# A nanobody against a Streptomyces methyltransferase

An aspartate sits on an acidic loop, beside a helix, in the target: a class I SAM-dependent methyltransferase from Streptomyces. All structures and binding effects here are predicted by computer, with no experimental measurements.

Target sequence: MIIRTEYAKLYMDTQLNHSSGYFTDADMSLDSAQRAKTEAVLRSCRIRPSMRVLDIGCGWGSTARAAADAYRAEVTGITLSSEQHAYAVARETGRPAGRRVDFRLQRWEEFDEPVDRIICVNAFETFENKESFLPHCRALLPPGGVMVMLAVTAERPIFRVTPKGRVVTLGESAGFDVAVSDSLSAHYARTLELFVENLRRNRAEAVALAGEVEVDKQVAHYAQCAEFLRRGMNDMFEFVFTAR

Starting nanobody: QVQLVESGGGLVQAGGSLRLSCAVSGRTFPYLPKGWFRQAPGKEREFVATIRGAAGRTLYADSVKGRFTISRDTAKNMVFLQMNSLKIEDTALYYCAVAERLSRRGMLRPEEYNYWGQGTQVTVSS

Predicted structure:
């Protein structure tokens, strides 16, 4: 799904994270929850200064920028969305040269440069060729290299997402040791509920940008996804892959 | 341990074709870089072709572009070199190689590869 930047601004946080936030406090704003998620993911990735970091499915660039800013990493962010790419690149012109991210409009299958760390936040779900992803990432990393992936899982194949155990098996077969978090489904459910609340609050502007049919479809979609997460039909985990 | 066994070499007339095969066994991962190199008598081992990654990205030496094609079968852990329009100067011992990771130098140099086969002889006659 291609989301226009001006439309995304109506319901995402101020850094334009389409992914889950982490709600450690009932009173957390969406902005605070998204910052907490970014900090946790980057900490799990064990980034050191001057490491090369690849953000696969980088969105509008928030995680990639945070990695460069907080860890002084050499960061490349890749996306298939021309909207996201244009926004992310434009924002780099106002940033210090030593903190700039290399944002590219590029498929993950075509990325063939060695890196030290990989980040993939709520993008794996969208890949057509999921079985090739982890083997591809292994080839980019040295032994001891780390990849952090935040991904929705489901045990039932009807949702076209990978079961938790299958993600683990794919990672181990590809040459990783795999660690999995406790369930994060409640965090994503809350994130999606806030997206729905924001779209409803900004409905007139959303309709002006995308039309009534598309707005209603997207609100229904996010609400349904949140419900499935709350009922345990889908789940979400952080996977930490360490290259063997 | 990783073992590489090349096959398919032989004697062929100039303008002819050969297909080299390399079977890779042992602990490897399917998208690691694989390459073909060749060495003529009295010369250094030189790059011919490489393939890597999920997209199967390839690079070729200028001397073989348009005539040679590298390919692979990741399920069978094999890599191939189709050689068409062979020339006398293609005469060499051809080596298959596998690396443990991608390098920044494009996989064009022998030192970027960790495992090597014994080679298969290709002889092109006039």
């Amino acid at each position: 799904m291609i989301i226009r930047t001006e439309y995304a601004k109506l319901y995402m946080d101020t850094q334009l994270n389409h992914s889950s936030g982490y709600f450690t406090d009932a009173d957390m704003s969406l902005d605070s929850a998204q910052r907490a998620k970014t900090e946790a993911v980057l900490r799990s990735c064990r980034i050191r200064p001057s490491m090369r970091v690849l953000d696969i499915g980088c969105g509008w660039g928030s995680t990639a920028r945070a990695a460069a800013d907080a860890y002084r990493a050499e960061v490349t962010g890749i996306t298939l969305s021309s909207e996201q790419h244009a926004y992310a690149v434009a924002r780099e012109t106002g940033r210090p040269a030593g903190r700039r991210v290399d944002f590219r409009l590029q498929r993950w299958e075509e990325f063939d440069e060695p890196v030290d760390r990989i980040i993939c936040v709520n993008a794996f779900e969208t890949f057509e060729n999921k079985e090739s992803f982890l083997p591809h990432c292994r080839a980019l990393l040295p032994p001891g290299g780390v990849m952090v992936m935040l991904a929705v899982t489901a045990e039932r194949p009807i949702f076209r997402v990978t079961p938790k155990g299958r993600v683990v098996t794919l990672g181990e077969s590809a040459g990783f040791d795999v660690a999995v978090s406790d369930s994060l489904s409640a965090h994503y459910a809350r994130t999606l509920e806030l997206f729905v609340e924001n779209l409803r609050r900004n409905r007139a502007e959303a309709v002006a940008l995308a039309g009534e049919v598309e707005v209603d479809k997207q609100v229904a979609h996010y609400a349904q996804c949140a419900e499935f997460l709350r009922r345990g039909m889908n789940d979400m985990f952080e996977f930490v892959f360490t290259a063997r | 341990q990783v073992q590489l066994v090349e096959s398919g070499g032989g004697l062929v007339q100039a303008g002819g074709s050969l297909r080299l095969s390399c079977a890779v066994s042992g602990r490897t991962f399917p998208y690691l870089p694989k390459g073909w190199f060749r060495q003529a008598p009295g010369k250094e081992r030189e790059f011919v072709a490489t393939i890597r990654g999920a997209a199967g990205r390839t690079l070729y030496a200028d001397s073989v572009k348009g005539r040679f094609t590298i390919s692979r079968d990741t399920a069978k852990n094999m890599v191939f070199l189709q050689m068409n329009s062979l020339k006398i100067e293609d005469t060499a011992l051809y080596y298959c190689a596998v690396a443990e990771r991608l390098s920044r130098r494009g996989m064009l140099r022998p030192e970027e590869y960790n495992y090597w086969g014994q080679g298969t002889q290709v002889t092109v006659s006039s």

Numbering is sequential along each chain, not an antibody scheme. Each round makes replacements in the parent, the best binder design so far.

## Around the target's His136 helix

Problem 1. What does p.Gly53Asp do in CDR2?

Solution. The variant is expected to be a much weaker binder. Gly53 only grazes target His136, and with aspartate no reliable pose emerges. The added side chain may be crowded, or repelled by target Asp112.

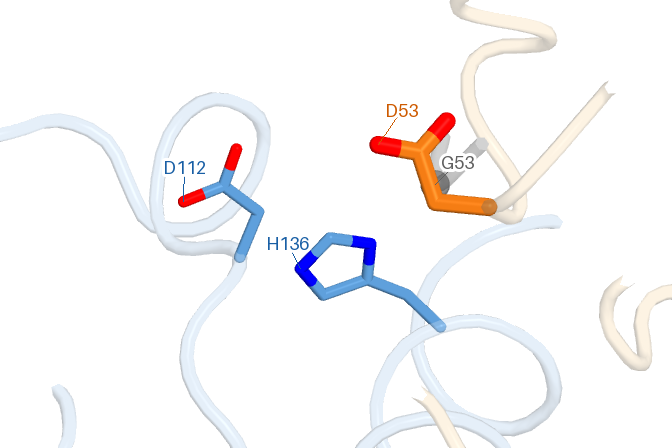
p.Gly53Asp near target Asp112 and His136, with the old side chain gray, the new one orange and target residues blue. Here and below, any dashes link polar atoms that lie close in one sampled model; some don't hold up in repeat predictions, and the text doesn't count them.

Problem 2. How does p.Pro30Arg fare in CDR1?

Solution. Weaker binding is expected. Pro30 brushes target Pro135, while the arginine variant has no dependable pose. Proline's rigidity may help shape the loop.

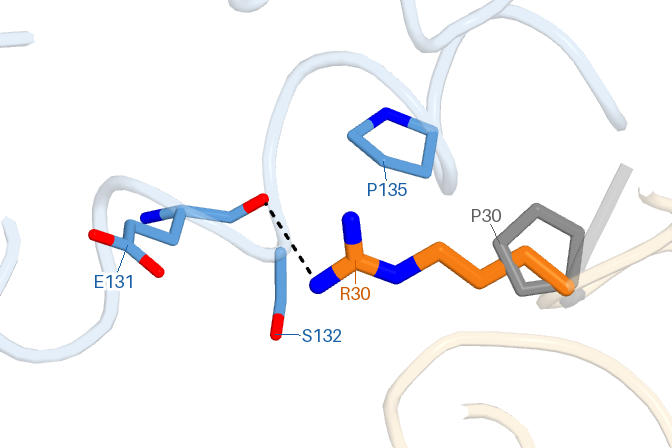
p.Pro30Arg near target Glu131, Ser132 and Pro135.

Problem 3. What follows from p.Leu102Pro in CDR3?

Solution. This is expected to be a far weaker binder. Leu102 rests against target Asp112, Glu113 and Pro114 and shares a backbone hydrogen bond with Ala139. Proline gives no trustworthy pose in this parent, leaving the cause unclear.

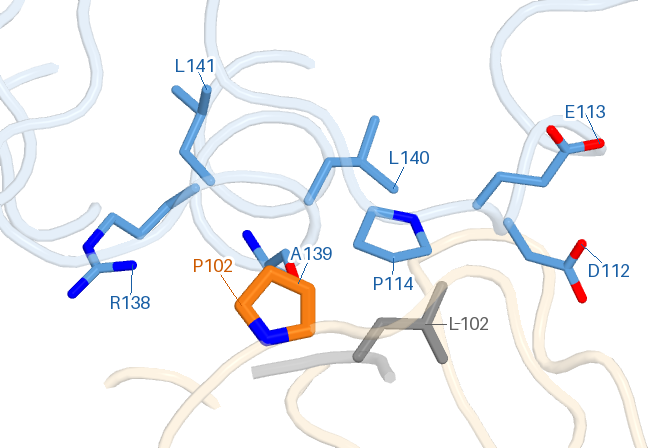
p.Leu102Pro, overlaid on the parent's pose, near target Asp112, Pro114 and Ala139.

Problem 4. What does p.Leu32Met do in CDR1?

Solution. The variant is expected to be a stronger binder and becomes the parent. Leu32 lies against target Ala139, whereas the more flexible methionine makes no lasting contact. Binder Phe29 shifts from target Ala174 and Gly175 to Ala139, and binder Arg101 reaches target Pro114. These changes do not clearly explain the gain.

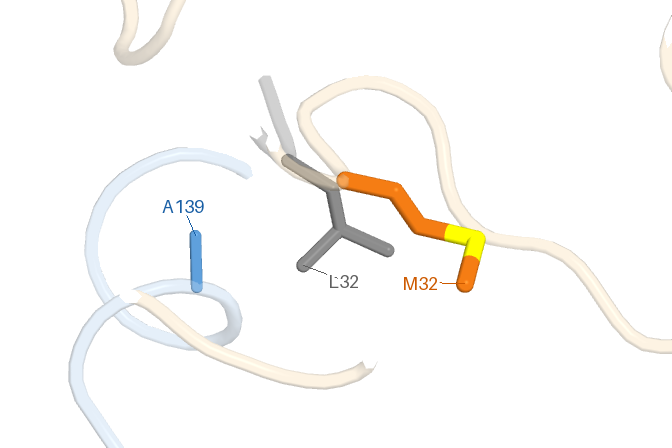
p.Leu32Met near target Ala139.

Problem 5. How does p.Phe29Asn fare in the same loop?

Solution. A stronger binder is expected, so Asn29 is carried forward. Phenylalanine leans on target Arg138 and Ala139. Asparagine instead touches Pro135 and hydrogen-bonds to the backbones of Pro135 and Ala174, suggesting that this spot suits a small polar group.

Binder Ala54 and Ala55 also engage target Glu109, and binder Met32 meets Ala139. Binder Tyr31 loses its bond to target Ser132 and its contact with His136, and binder Arg101 leaves target Pro114.

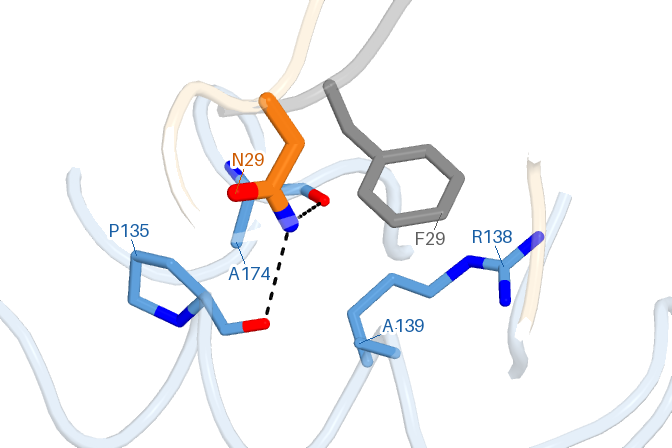
p.Phe29Asn near target Pro135, Arg138, Ala139 and Ala174.

## CDR2 and the acidic loop

Problem 6. What follows from p.Arg57Asn in CDR2?

Solution. Expected binding is about the same, and the parent stays. Arginine's salt bridge with target Asp112 gives way to hydrogen bonds with Asp112 and the Glu110 backbone, apparently an even trade.

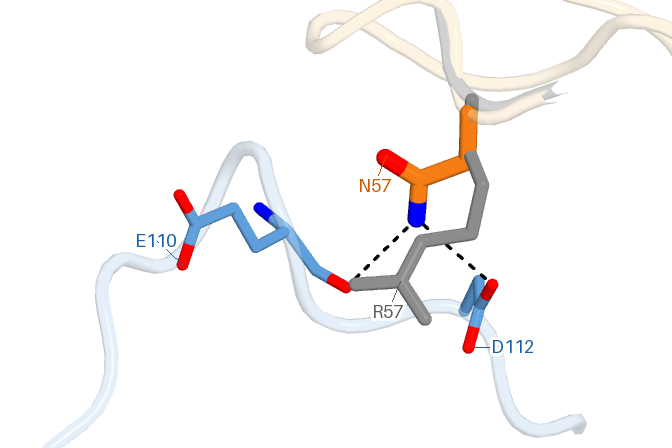
p.Arg57Asn near target Glu110 and Asp112.

Problem 7. What does p.Gly53Ala/p.Arg57Asn/p.Leu102Pro do across CDR2 and CDR3?

Solution. The combination is expected to be a stronger binder, and all three replacements enter the parent. Ala53 lightly touches target Glu109, Phe111 and Asp112 as well as His136. Asn57 repeats the bonds of round 6. Pro102 keeps leucine's contacts with target Asp112, Glu113 and Pro114 and adds Leu140, but lacks the backbone bond to Ala139.

Binder Tyr31 regains target Ser132 and His136, and binder Ala54 adds a backbone bond with Glu109. Binder Asn29 loses target Ala174, and binder Met32 loses Ala139.

No single replacement can take the credit. Given round 3, proline's effect seems to depend on the residues around it.

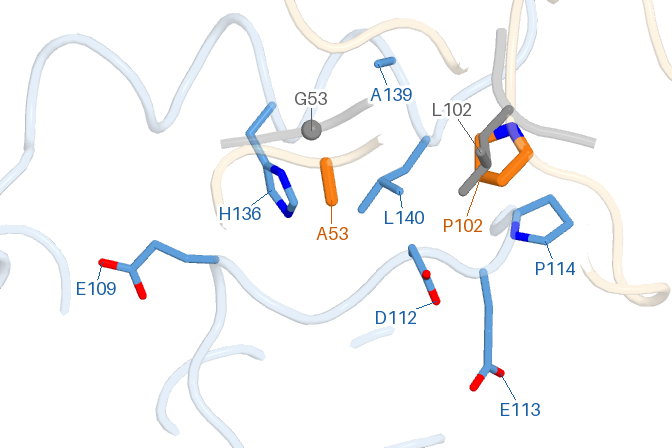
p.Leu102Pro and p.Gly53Ala near target Glu109, Asp112, Pro114, His136 and Leu140.

Problem 8. How does p.Ala53Leu fare in CDR2?

Solution. It is expected to be a weaker binder. Leucine presses on target Asp112 and His136, which alanine only skims. However, binder Ala54 loses its backbone bond with target Glu109, binder Tyr31 its contact with His136, and binder Arg52 its packing against Asp112. The extra bulk probably pushes these neighbours away.

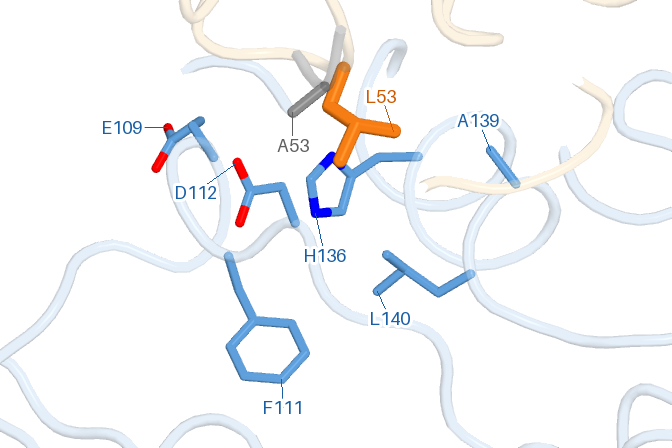
p.Ala53Leu near target Glu109, Phe111, Asp112 and His136.

## Across the three binder loops

Problem 9. What follows from p.Arg27Gly/p.Glu100Gln/p.Arg101Tyr in CDR1 and CDR3?

Solution. A much weaker binder is expected. Binder position 27 has no persistent contact either way, and Gln100 loses glutamate's faint touch on target Ala139. Tyr101 keeps target Leu141 and Pro142, adds Pro114 and removes a positive charge near the target's Arg52, but lacks arginine's hydrogen bond to the Val115 backbone. That loss may matter, though the three effects cannot be separated.

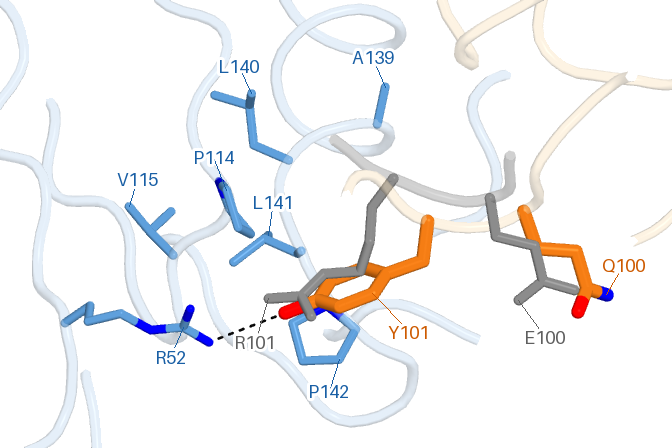
p.Arg101Tyr and p.Glu100Gln near target Pro114, Val115, Ala139, Leu141 and Pro142.

Problem 10. What does p.Asn57Pro do in CDR2?

Solution. Expected binding is far weaker. Proline cannot donate asparagine's hydrogen bonds to target Glu110 and Asp112, and only brushes Asp112. Since arginine and asparagine perform alike, this position seems to need a donor.

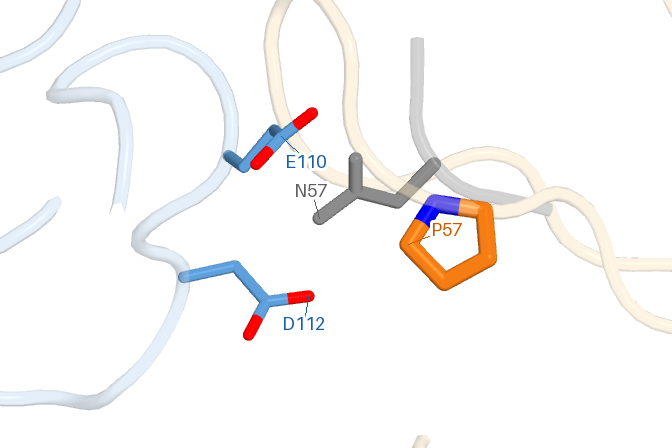
p.Asn57Pro near target Glu110 and Asp112.

Problem 11. How does p.Arg52Ser/p.Glu100Pro/p.Arg104Leu fare in CDR2 and CDR3?

Solution. The variant is expected to be a much weaker binder. In the parent, Arg52 forms a salt bridge with target Asp112, Glu100 grazes Ala139 and Arg104 rests on Pro114. The variant has no reliable pose. Removing the salt bridge is a plausible cause, but is not tested alone here.

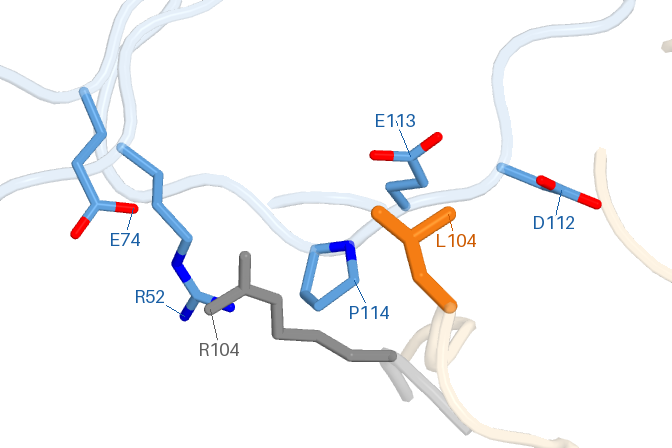
p.Arg104Leu, overlaid on the parent's pose, near target Arg52, Glu74 and Pro114.

Problem 12. What follows from p.Pro102Asp in CDR3?

Solution. This is expected to be a far weaker binder. Proline nestles against target Asp112, Glu113, Pro114 and Leu140, a partly acidic, partly nonpolar patch that probably disfavors a carboxylate. The nanobody takes a different pose, with Asp102 near another negative charge, target Asp182.

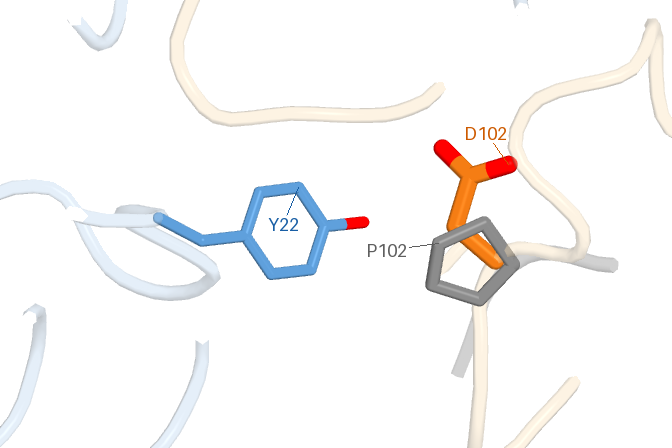
p.Pro102Asp near target Tyr22, with the parent overlaid on the variant's pose.

Problem 13. What does p.Asn29Lys/p.Ala55Met/p.Pro102Asn do across all three loops?

Solution. Much weaker binding is expected. In the parent, Asn29 bonds to the target's Pro135 backbone, Ala55 fits against Glu109 and Glu110, and Pro102 contacts the acidic loop and Leu140. With two longer side chains and a polar one in their places, no dependable pose appears. Any of them could be responsible.

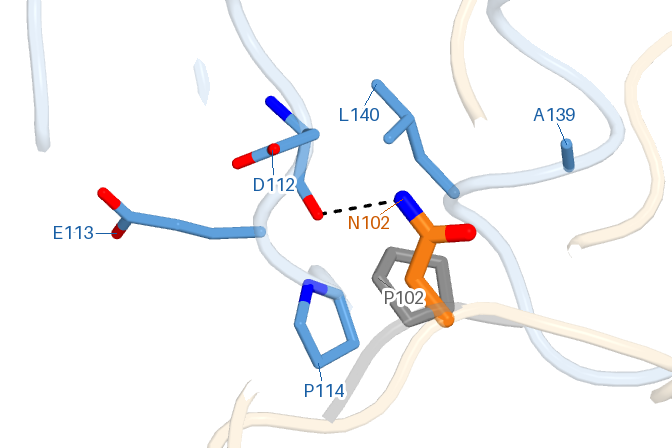
p.Pro102Asn near target Asp112, Glu113, Pro114 and Leu140.

## CDR3 and its CDR2 neighbours

Problem 14. How does p.Glu100Pro fare alone in CDR3?

Solution. It is expected to be about as strong a binder as the parent, which stays. Both residues merely skim target Ala139. The predicted loss in round 11 therefore probably involves one or both arginine replacements.

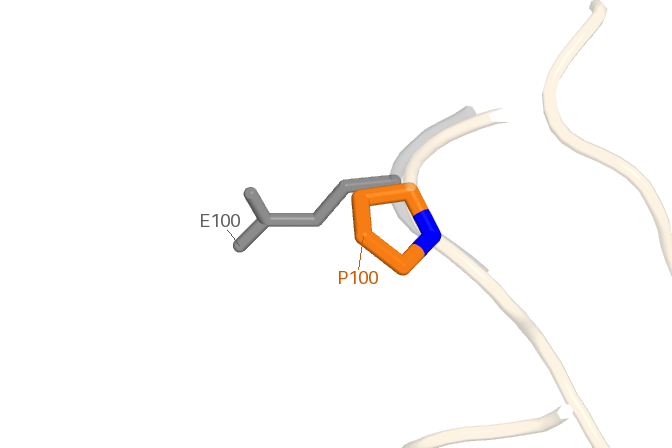
p.Glu100Pro, with no target residue close enough to be drawn.

Problem 15. What follows from p.Ala54Val/p.Arg101Asn/p.Pro102Asp in CDR2 and CDR3?

Solution. A far weaker binder is expected. The parent's Ala54 tucks against target Trp108, Glu109 and His136, bonding through its backbone to the last two. Its Arg101 reaches target Val115, and its Pro102 rests on the acidic loop. The variant yields no trustworthy pose. Asp102 alone is already very unfavorable, so little can be inferred about the other two.

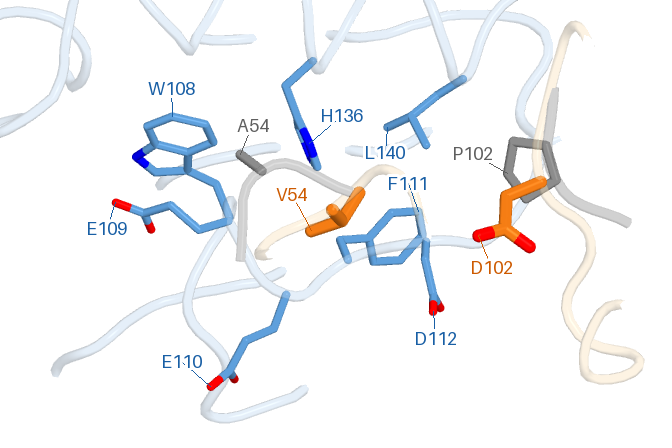
p.Ala54Val and p.Pro102Asp, overlaid on the parent's pose, near target Trp108, Glu109, Asp112 and His136.

Problem 16. What does p.Arg52His do in CDR2?

Solution. The variant is expected to be a weaker binder. Histidine still touches target Asp112 but, being shorter and mostly uncharged, forms no salt bridge. The charge pair appears to matter.

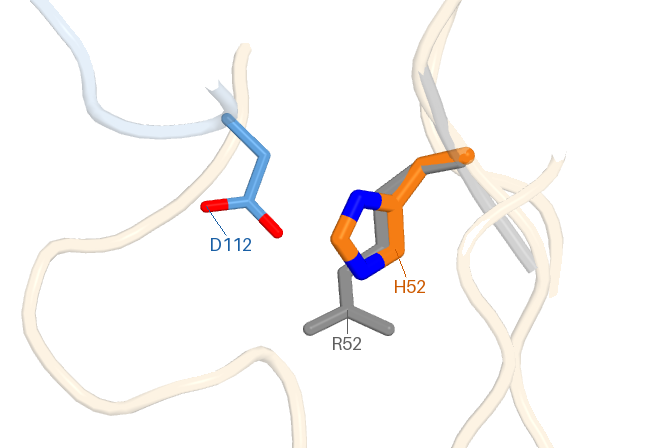
p.Arg52His near target Asp112.

Problem 17. How does p.Arg101Lys fare in CDR3?

Solution. Expected binding is weaker. Lysine only grazes target Ala139, giving up arginine's bond to the Val115 backbone and its contacts with Leu141 and Pro142. Positive charge alone seems insufficient without arginine's reach and flat hydrogen-bonding tip.

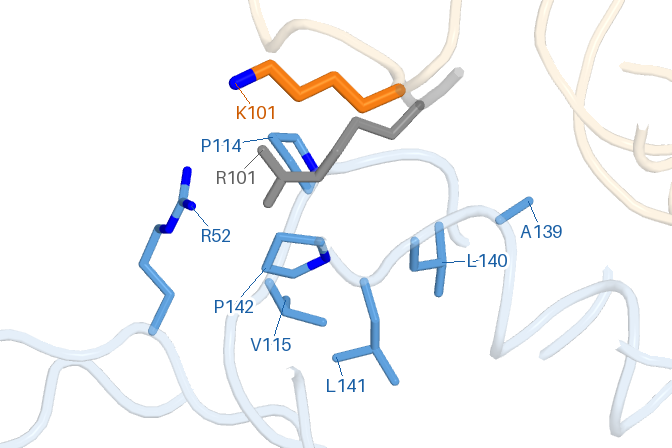
p.Arg101Lys near target Val115, Ala139, Leu141 and Pro142.

## The whole interface

The best design comes from round 7 and carries p.Phe29Asn/p.Leu32Met/p.Gly53Ala/p.Arg57Asn/p.Leu102Pro. It is expected to be a much stronger binder than the starting nanobody, and its interface is predicted with confidence.

Final sequence: QVQLVESGGGLVQAGGSLRLSCAVSGRTNPYMPKGWFRQAPGKEREFVATIRAAAGNTLYADSVKGRFTISRDTAKNMVFLQMNSLKIEDTALYYCAVAERPSRRGMLRPEEYNYWGQGTQVTVSS

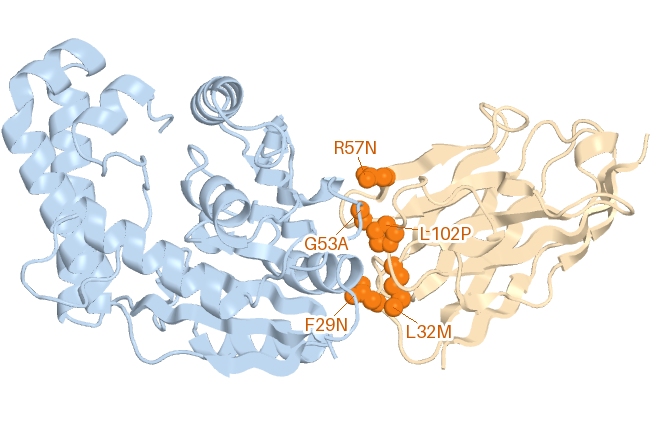
The final complex, with the target pale blue, the binder pale orange and side chains that differ from the start as orange spheres.

The predictions favor a binder that meets target Asp112 with an arginine at 52 and a hydrogen-bond donor, asparagine or arginine, at 57. Small residues at binder positions 53 to 55 appear to let the backbone approach target Glu109 and His136. In CDR1, they favor Asn29 beside target Pro135 and Met32, with Tyr31 retained against target Ser132. In CDR3, they favor Arg101 reaching the target's Val115 backbone and a nonpolar residue at 102, with proline succeeding only in the later combination.

On the binder, the predictions argue against aspartate at 53 or 102, bulk at 53, proline at 57, arginine at 30, and histidine or lysine as stand-ins for Arg52 and Arg101, respectively.